Scientist: How does a small helical binder cover a surface where greasy side chains are mixed with charges and exposed loop backbone? That is the problem posed by this DinB family protein from Planktothrix agardhii.

The target is: MTHPLIAHFQLLARYNALANQRIYSACAELTDAERKQIRPAFFKSIHNTLNHIMVGDRLWMNRFSCDEMTSTGLDTILYEDFDQLWQNRQIEDTKIEDFFQHLDEIKFD

The starting minibinder, our first template, is: MSDEEDEEYIERYSKFFESFKEIIKVIKGGKLNDKDEEIFEEAEKIAKKIIKKLKKYLKKKKKKKFSLAEMALSKLLMILPKIPFLPQ

Predicted structure:
Amino acid sequence: MTHPLIAHFQLLARYNALANQRIYSACAELTDAERKQIRPAFFKSIHNTLNHIMVGDRLWMNRFSCDEMTSTGLDTILYEDFDQLWQNRQIEDTKIEDFFQHLDEIKFD
Amino acid sequence: MSDEEDEEYIERYSKFFESFKEIIKVIKGGKLNDKDEEIFEEAEKIAKKIIKKLKKYLKKKKKKKFSLAEMALSKLLMILPKIPFLPQ
Repeated sequence: MTHPLIAHFQLLARYNALANQRIYSACAELTDAERKQIRPAFFKSIHNTLNHIMVGDRLWMNRFSCDEMTSTGLDTILYEDFDQLWQNRQIEDTKIEDFFQHLDEIKFD
Repeated sequence: MSDEEDEEYIERYSKFFESFKEIIKVIKGGKLNDKDEEIFEEAEKIAKKIIKKLKKYLKKKKKKKFSLAEMALSKLLMILPKIPFLPQ
């Protein structure tokens, strides 16, 4: 029987993966120039914003998995190429989903 | 990863939230409809509450263990700006 809070995390991880697939599919319809165009936004472009989300996700996933942390600046552009960014987004979402699929109550203690 | 990096991320989250709103506008043809705007405003209120709680947890953080509350709150922060793209 799955602890109710763990089931909640599994649902949120699934929603995250679905939302990212929809967002990246829509961004793929833009040209690379449009994704990188400077806009009135703090992270300047769509491409930069998507990279910042990836940095944030890796920050929290490293904390959850107890891996040794590597220092990465919050403004780091992990992937300049959109196809690589999207491929690695999919890999990251799979890791997040797998983490919560295999999480049980013992790991919280 | 240091506590200072976590605090910096949390403090920059409101700016990230606004940047993500611009992405949604571009994808949806330049404007959010009234329903999406309402959803975004409510998500922003929830995010501000979550940020306050995460700041408290980071000040009380114990070495190398993460509470269920930290995991829940950080996951909600990652999802909140994406709500307009979630299935109905």

Colleague: Every structure and binding effect here is computed, not measured. Each round swaps binder residues in the template, the best design so far, and is judged against it.

Scientist: Might M1K be expected to bind more poorly?

Colleague: No; predicted binding is similar. The methionine touches target L59 and lysine finds no lasting partner, so that contact seems dispensable.

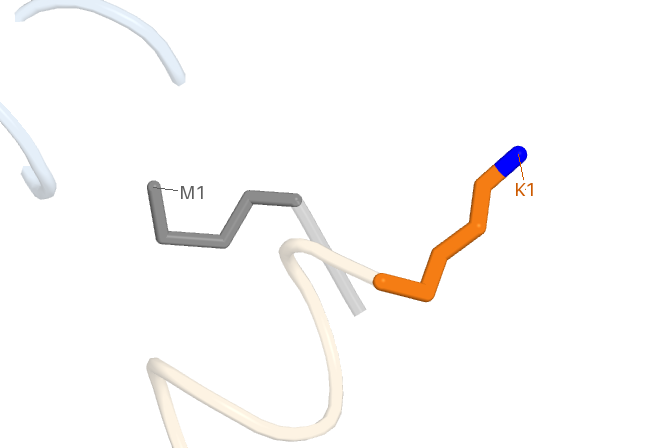
M1K, with the old binder laid onto the new pose; close-ups show old side chains gray, new ones orange and any target residues blue. These views use one predicted model apiece and draw its polar contacts as dashes; the description keeps to bonds found in a majority of the models.

Scientist: Does S2N+E22Q+L68M do anything to binding at all?

Colleague: Not really, it's predicted to be neutral. Position 2 stays off the interface, position 22 moves from target A41 to R39, and methionine 68 keeps leucine's hydrophobic partners while adding target I6.

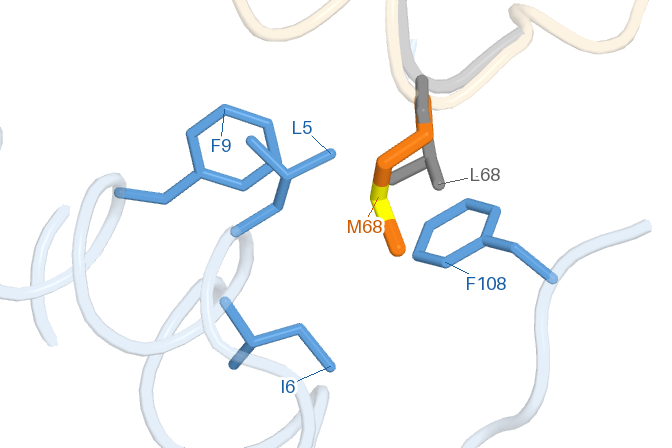
L68M beside target L5, I6, F9 and F108.

Scientist: Could D6L+S19D+M71I give a tighter hold?

Colleague: Yes, a far tighter predicted hold, and this becomes the template. In helix 1, leucine 6 trades a salt bridge to target R63 for packing against W60. Aspartate 19 keeps serine's hydrogen bonds to the target's F42 and F43 backbone and adds one to T49; a carboxylate suits such hydrogen-bond donors. In helix 3, isoleucine 71 stays among target phenylalanines. No single swap can be credited.

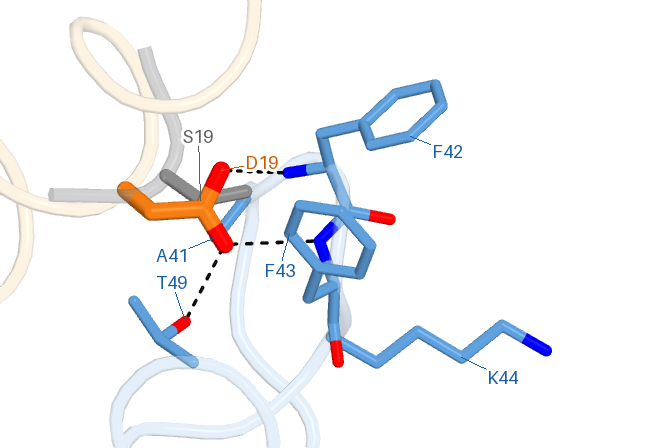
S19D beside target A41, F42, F43, K44 and T49.

Scientist: Might S2E+E8D+D19E bind more poorly?

Colleague: Yes, far poorer binding is expected. Glutamate 19 loses the hydrogen bond to target F43, perhaps because it is too long for this loop. Also, the shorter aspartate 8 only grazes target L74, and glutamate 2 hardly reaches target S71.

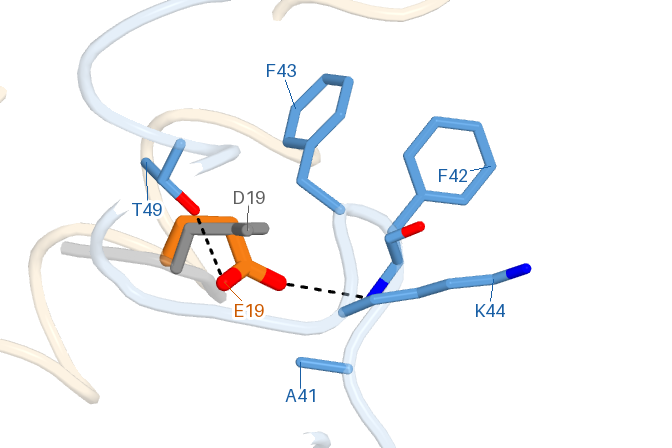
D19E beside target A41, F42, F43, K44 and T49.

Scientist: Does I10K+R12Q+V26E affect binding?

Colleague: Yes, it greatly weakens predicted binding, leaving no reliable pose. Charges replace hydrophobic residues that lay against target W60 and against L30, R39 and I46, and the arginine paired with target D75 is gone. Any of these could contribute.

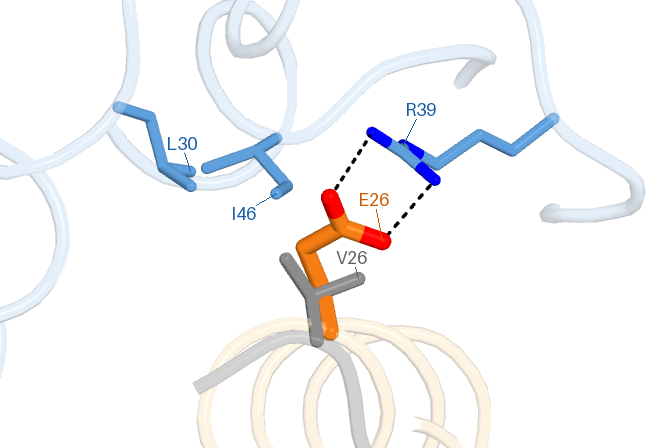
V26E with target L30, R39 and I46.

Scientist: Could E22K+L54T+K63R tighten the hold?

Colleague: No, the predicted hold is far looser, and the binder's placement is uncertain. Lysine 22 might repel target R39, and threonine 54 in helix 2 might cover target W60 less well than leucine. Position 63 had no regular partner.

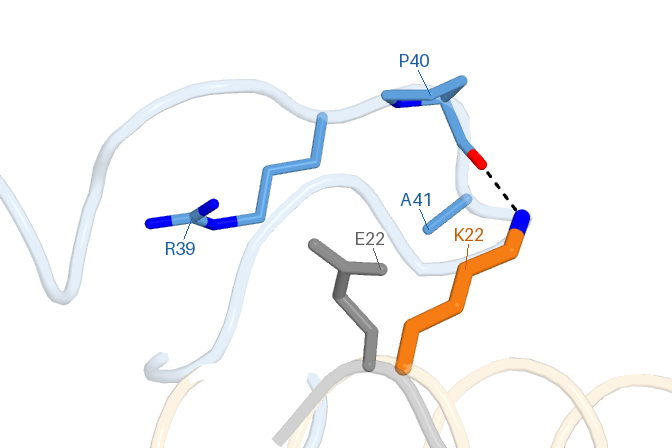
E22K with target R39, P40 and A41.

Scientist: Might E5D+I71M+S74A be expected to bind worse?

Colleague: No; modelled binding is similar. Position 5 loses its hydrogen bond to target S71, methionine 71 retains target F9 and F64, and alanine 74 still meets target W60 and F64. This hints that isoleucine 71 is not the main source of the earlier gain.

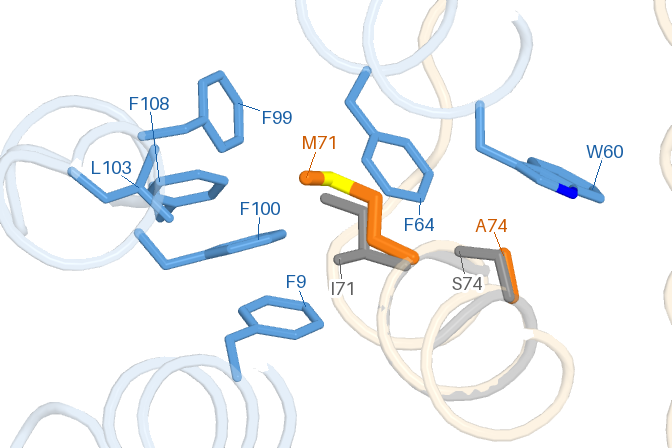
I71M+S74A among target residues including F9, W60, F64, F100 and F108.

Scientist: Does Y13V+K15F+L58Y change anything?

Colleague: Yes, it weakens predicted binding, though the contacts hardly explain why. Position 13 still lacks a stable partner, 15 stays on target F42, and 58 still brushes target R63. Elsewhere, binder E5 loses its hydrogen bond to target S71.

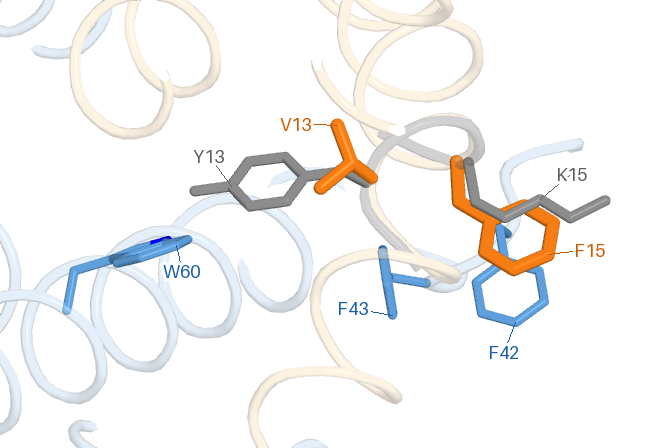
K15F+Y13V with target F42, F43 and W60.

Scientist: Could E22D+S67D+I79A give a firmer grip?

Colleague: No, a far looser one is predicted, without a dependable pose. Alanine 79 probably leaves a gap where isoleucine met target Y15 and N16. Shortening residue 22 beside target R39, or adding charge near target F108, may also hurt.

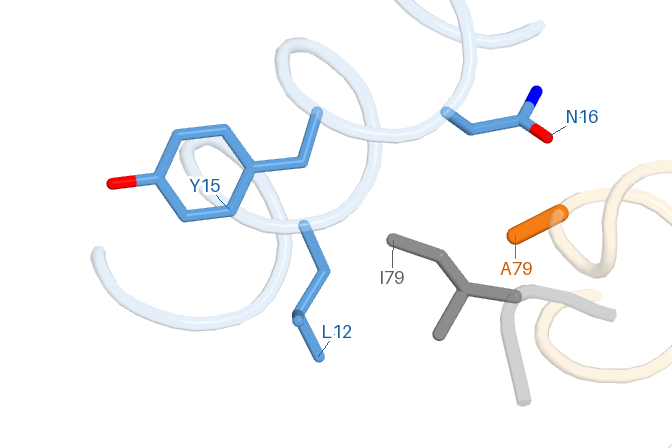
I79A laid onto the earlier design's pose, with target L12, Y15 and N16.

Scientist: Might E8K+F66L+K75L bind more poorly?

Colleague: No; it is predicted to bind better and becomes the template. Leucine 75 sits against target F9, L12 and F100, plausibly sparing the cost of placing lysine in a greasy patch. Loop leucine 66 touches target R63 as well as F64, and lysine 8 keeps target L74, so the credit may be shared.

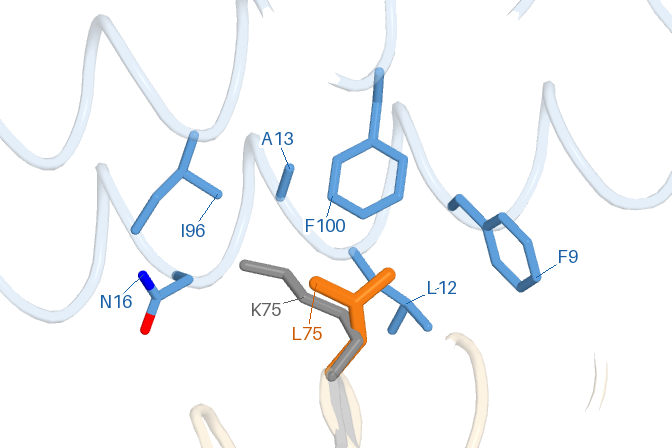
K75L among target residues including F9, L12, A13 and F100.

Scientist: Does K15I+K64L+L76W do anything to binding?

Colleague: Yes, it weakens it in the model. Isoleucine 15 keeps target F42, while position 64 loses a faint touch on target C66. Tryptophan 76 meets only target L12, as leucine did, so its bulk may be unhelpful, but the cause is unclear.

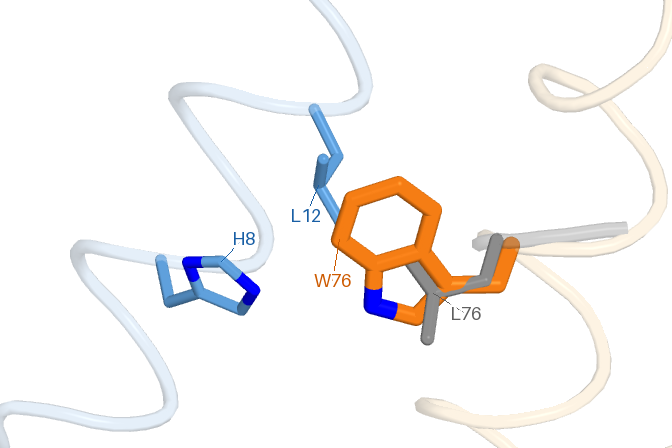
L76W beside target H8 and L12.

Scientist: Could F20M give a tighter hold?

Colleague: No, the predicted hold stays similar. Methionine keeps target I23 and loses I53, suggesting that this position needs no aromatic ring.

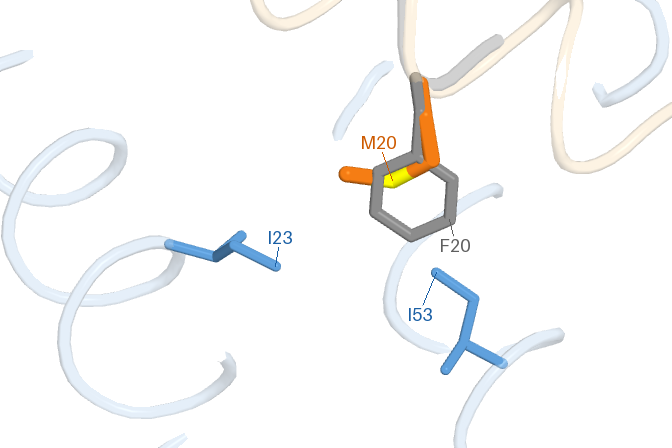
F20M beside target I23 and I53.

Scientist: Might K15M bind less well?

Colleague: No; similar binding is expected. Both side chains lie against target F42, so lysine probably contributes through its carbon chain more than its charge.

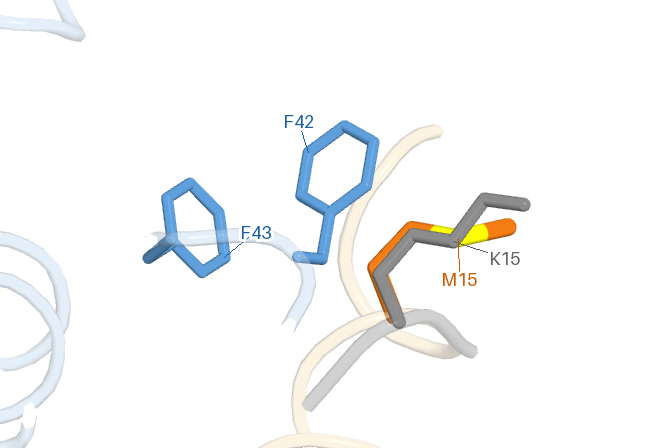
K15M beside target F42 and F43.

Scientist: Does V26Y+A72M+L86W matter for binding?

Colleague: Yes, predicted binding is much weaker, despite a new hydrogen bond from tyrosine 26 to target E34. Methionine 72 stays on target F9, and tryptophan 86 moves from target L18 and A19 to Y15. Binder E22 and P87 lose target R39 and R22 respectively, so the added bulk may disturb the fit.

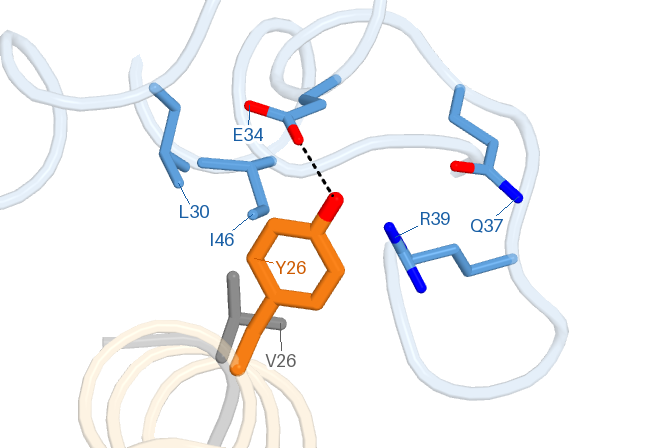
V26Y beside target L30, E34, Q37, R39 and I46.

Scientist: Could R12N+F16T+F20M strengthen the hold?

Colleague: No, the computed hold stays similar. The salt bridge to target D75 disappears, threonine 16 only skims target H52 and I53, and methionine 20 keeps target I23 and I53. New contacts, such as binder I23 with target T49, may compensate.

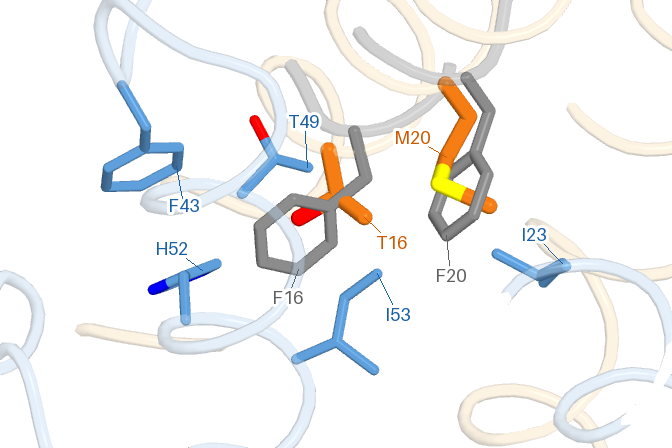
F20M+F16T with target I23, F43, T49, H52 and I53.

Scientist: Might D19E+L66Y+L68F bind more poorly?

Colleague: Yes, poorer binding is expected. Glutamate 19 keeps the hydrogen bonds this time, but in both D19E rounds it loses packing against target F42, and binder E22 leaves target R39 and P40. Tyrosine 66 also makes only glancing contacts, while phenylalanine 68 keeps leucine's partners.

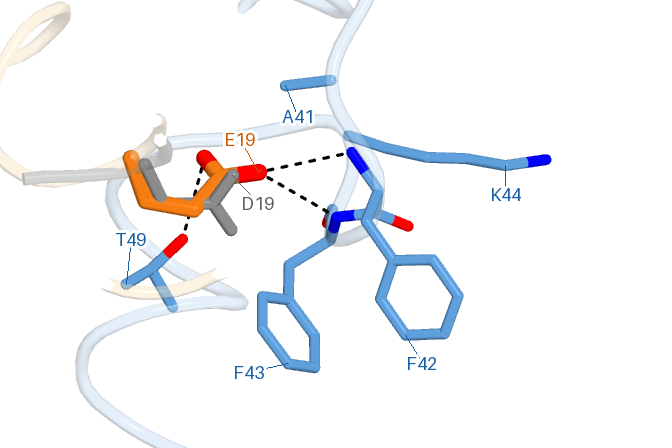
D19E with target A41, F42, F43, K44 and T49.

Scientist: Does K15R+I27F+F85G alter binding at all?

Colleague: Yes, it sharply weakens predicted binding, and no trustworthy pose emerges. Glycine 85 removes the ring that covered target I23 and may loosen helix 3. Phenylalanine 27 could crowd target A26. Arginine 15, near target F42, is chemically the mildest change.

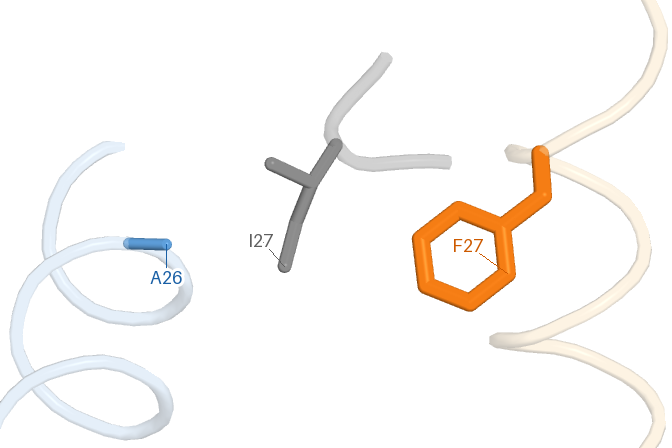
I27F laid onto the earlier design's pose, with target A26.

Scientist: Could F16T alone give a tighter hold?

Colleague: Yes, a tighter hold is predicted, making this the template. Phenylalanine pressed against target F43, H52 and I53, whereas threonine just brushes F43 and I53. The contacts don't explain the gain, though relief of crowding is possible. Earlier, the accompanying R12N+F20M may have masked it.

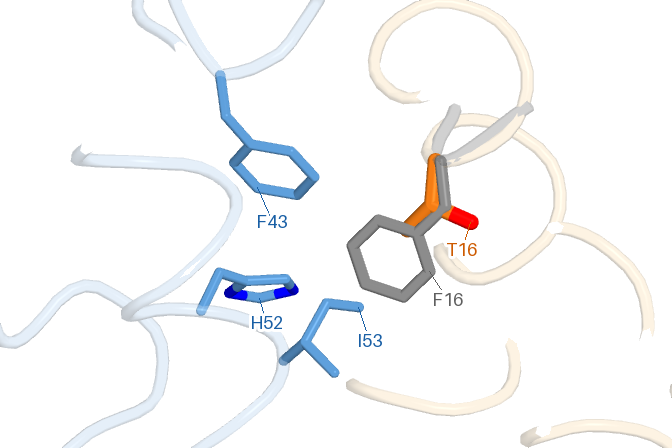
F16T beside target F43, H52 and I53.

Scientist: Which design is best overall?

Colleague: The one carrying D6L+E8K+F16T+S19D+F66L+M71I+K75L, which is predicted to bind far better than the start.

Its sequence is: MSDEELEKYIERYSKTFEDFKEIIKVIKGGKLNDKDEEIFEEAEKIAKKIIKKLKKYLKKKKKKKLSLAEIALSLLLMILPKIPFLPQ

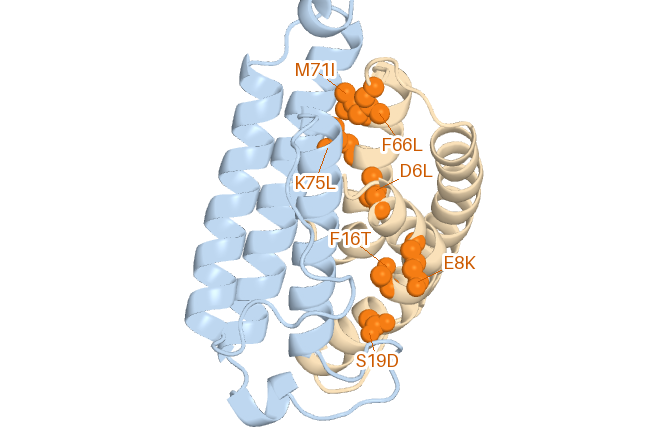
The final complex, target pale blue and binder pale orange, with side chains that differ from the start as orange spheres.

Scientist: So what does this target want from a binder?

Colleague: The predictions favor a short polar anchor flanked by well-fitted hydrophobic residues. On helix 1, that means aspartate 19 bonding to the target's F42 and F43 backbone and T49, leucine 6 against target W60, and a small threonine at 16. Further along, they favor leucines at 66 and 75 against target F64, F9 and L12, with binder K82, never swapped, bonding to target N16 and N20. Positions 15, 20, 68 and 71 appear to tolerate methionine.

The warnings come from combined swaps, so they are less certain. The predictions disfavor glutamate at 19, lysine at 22 near target R39, charge at 26, large aromatics at 26, 27, 76 or 86, and stripping the hydrophobic side chains from 79 and 85.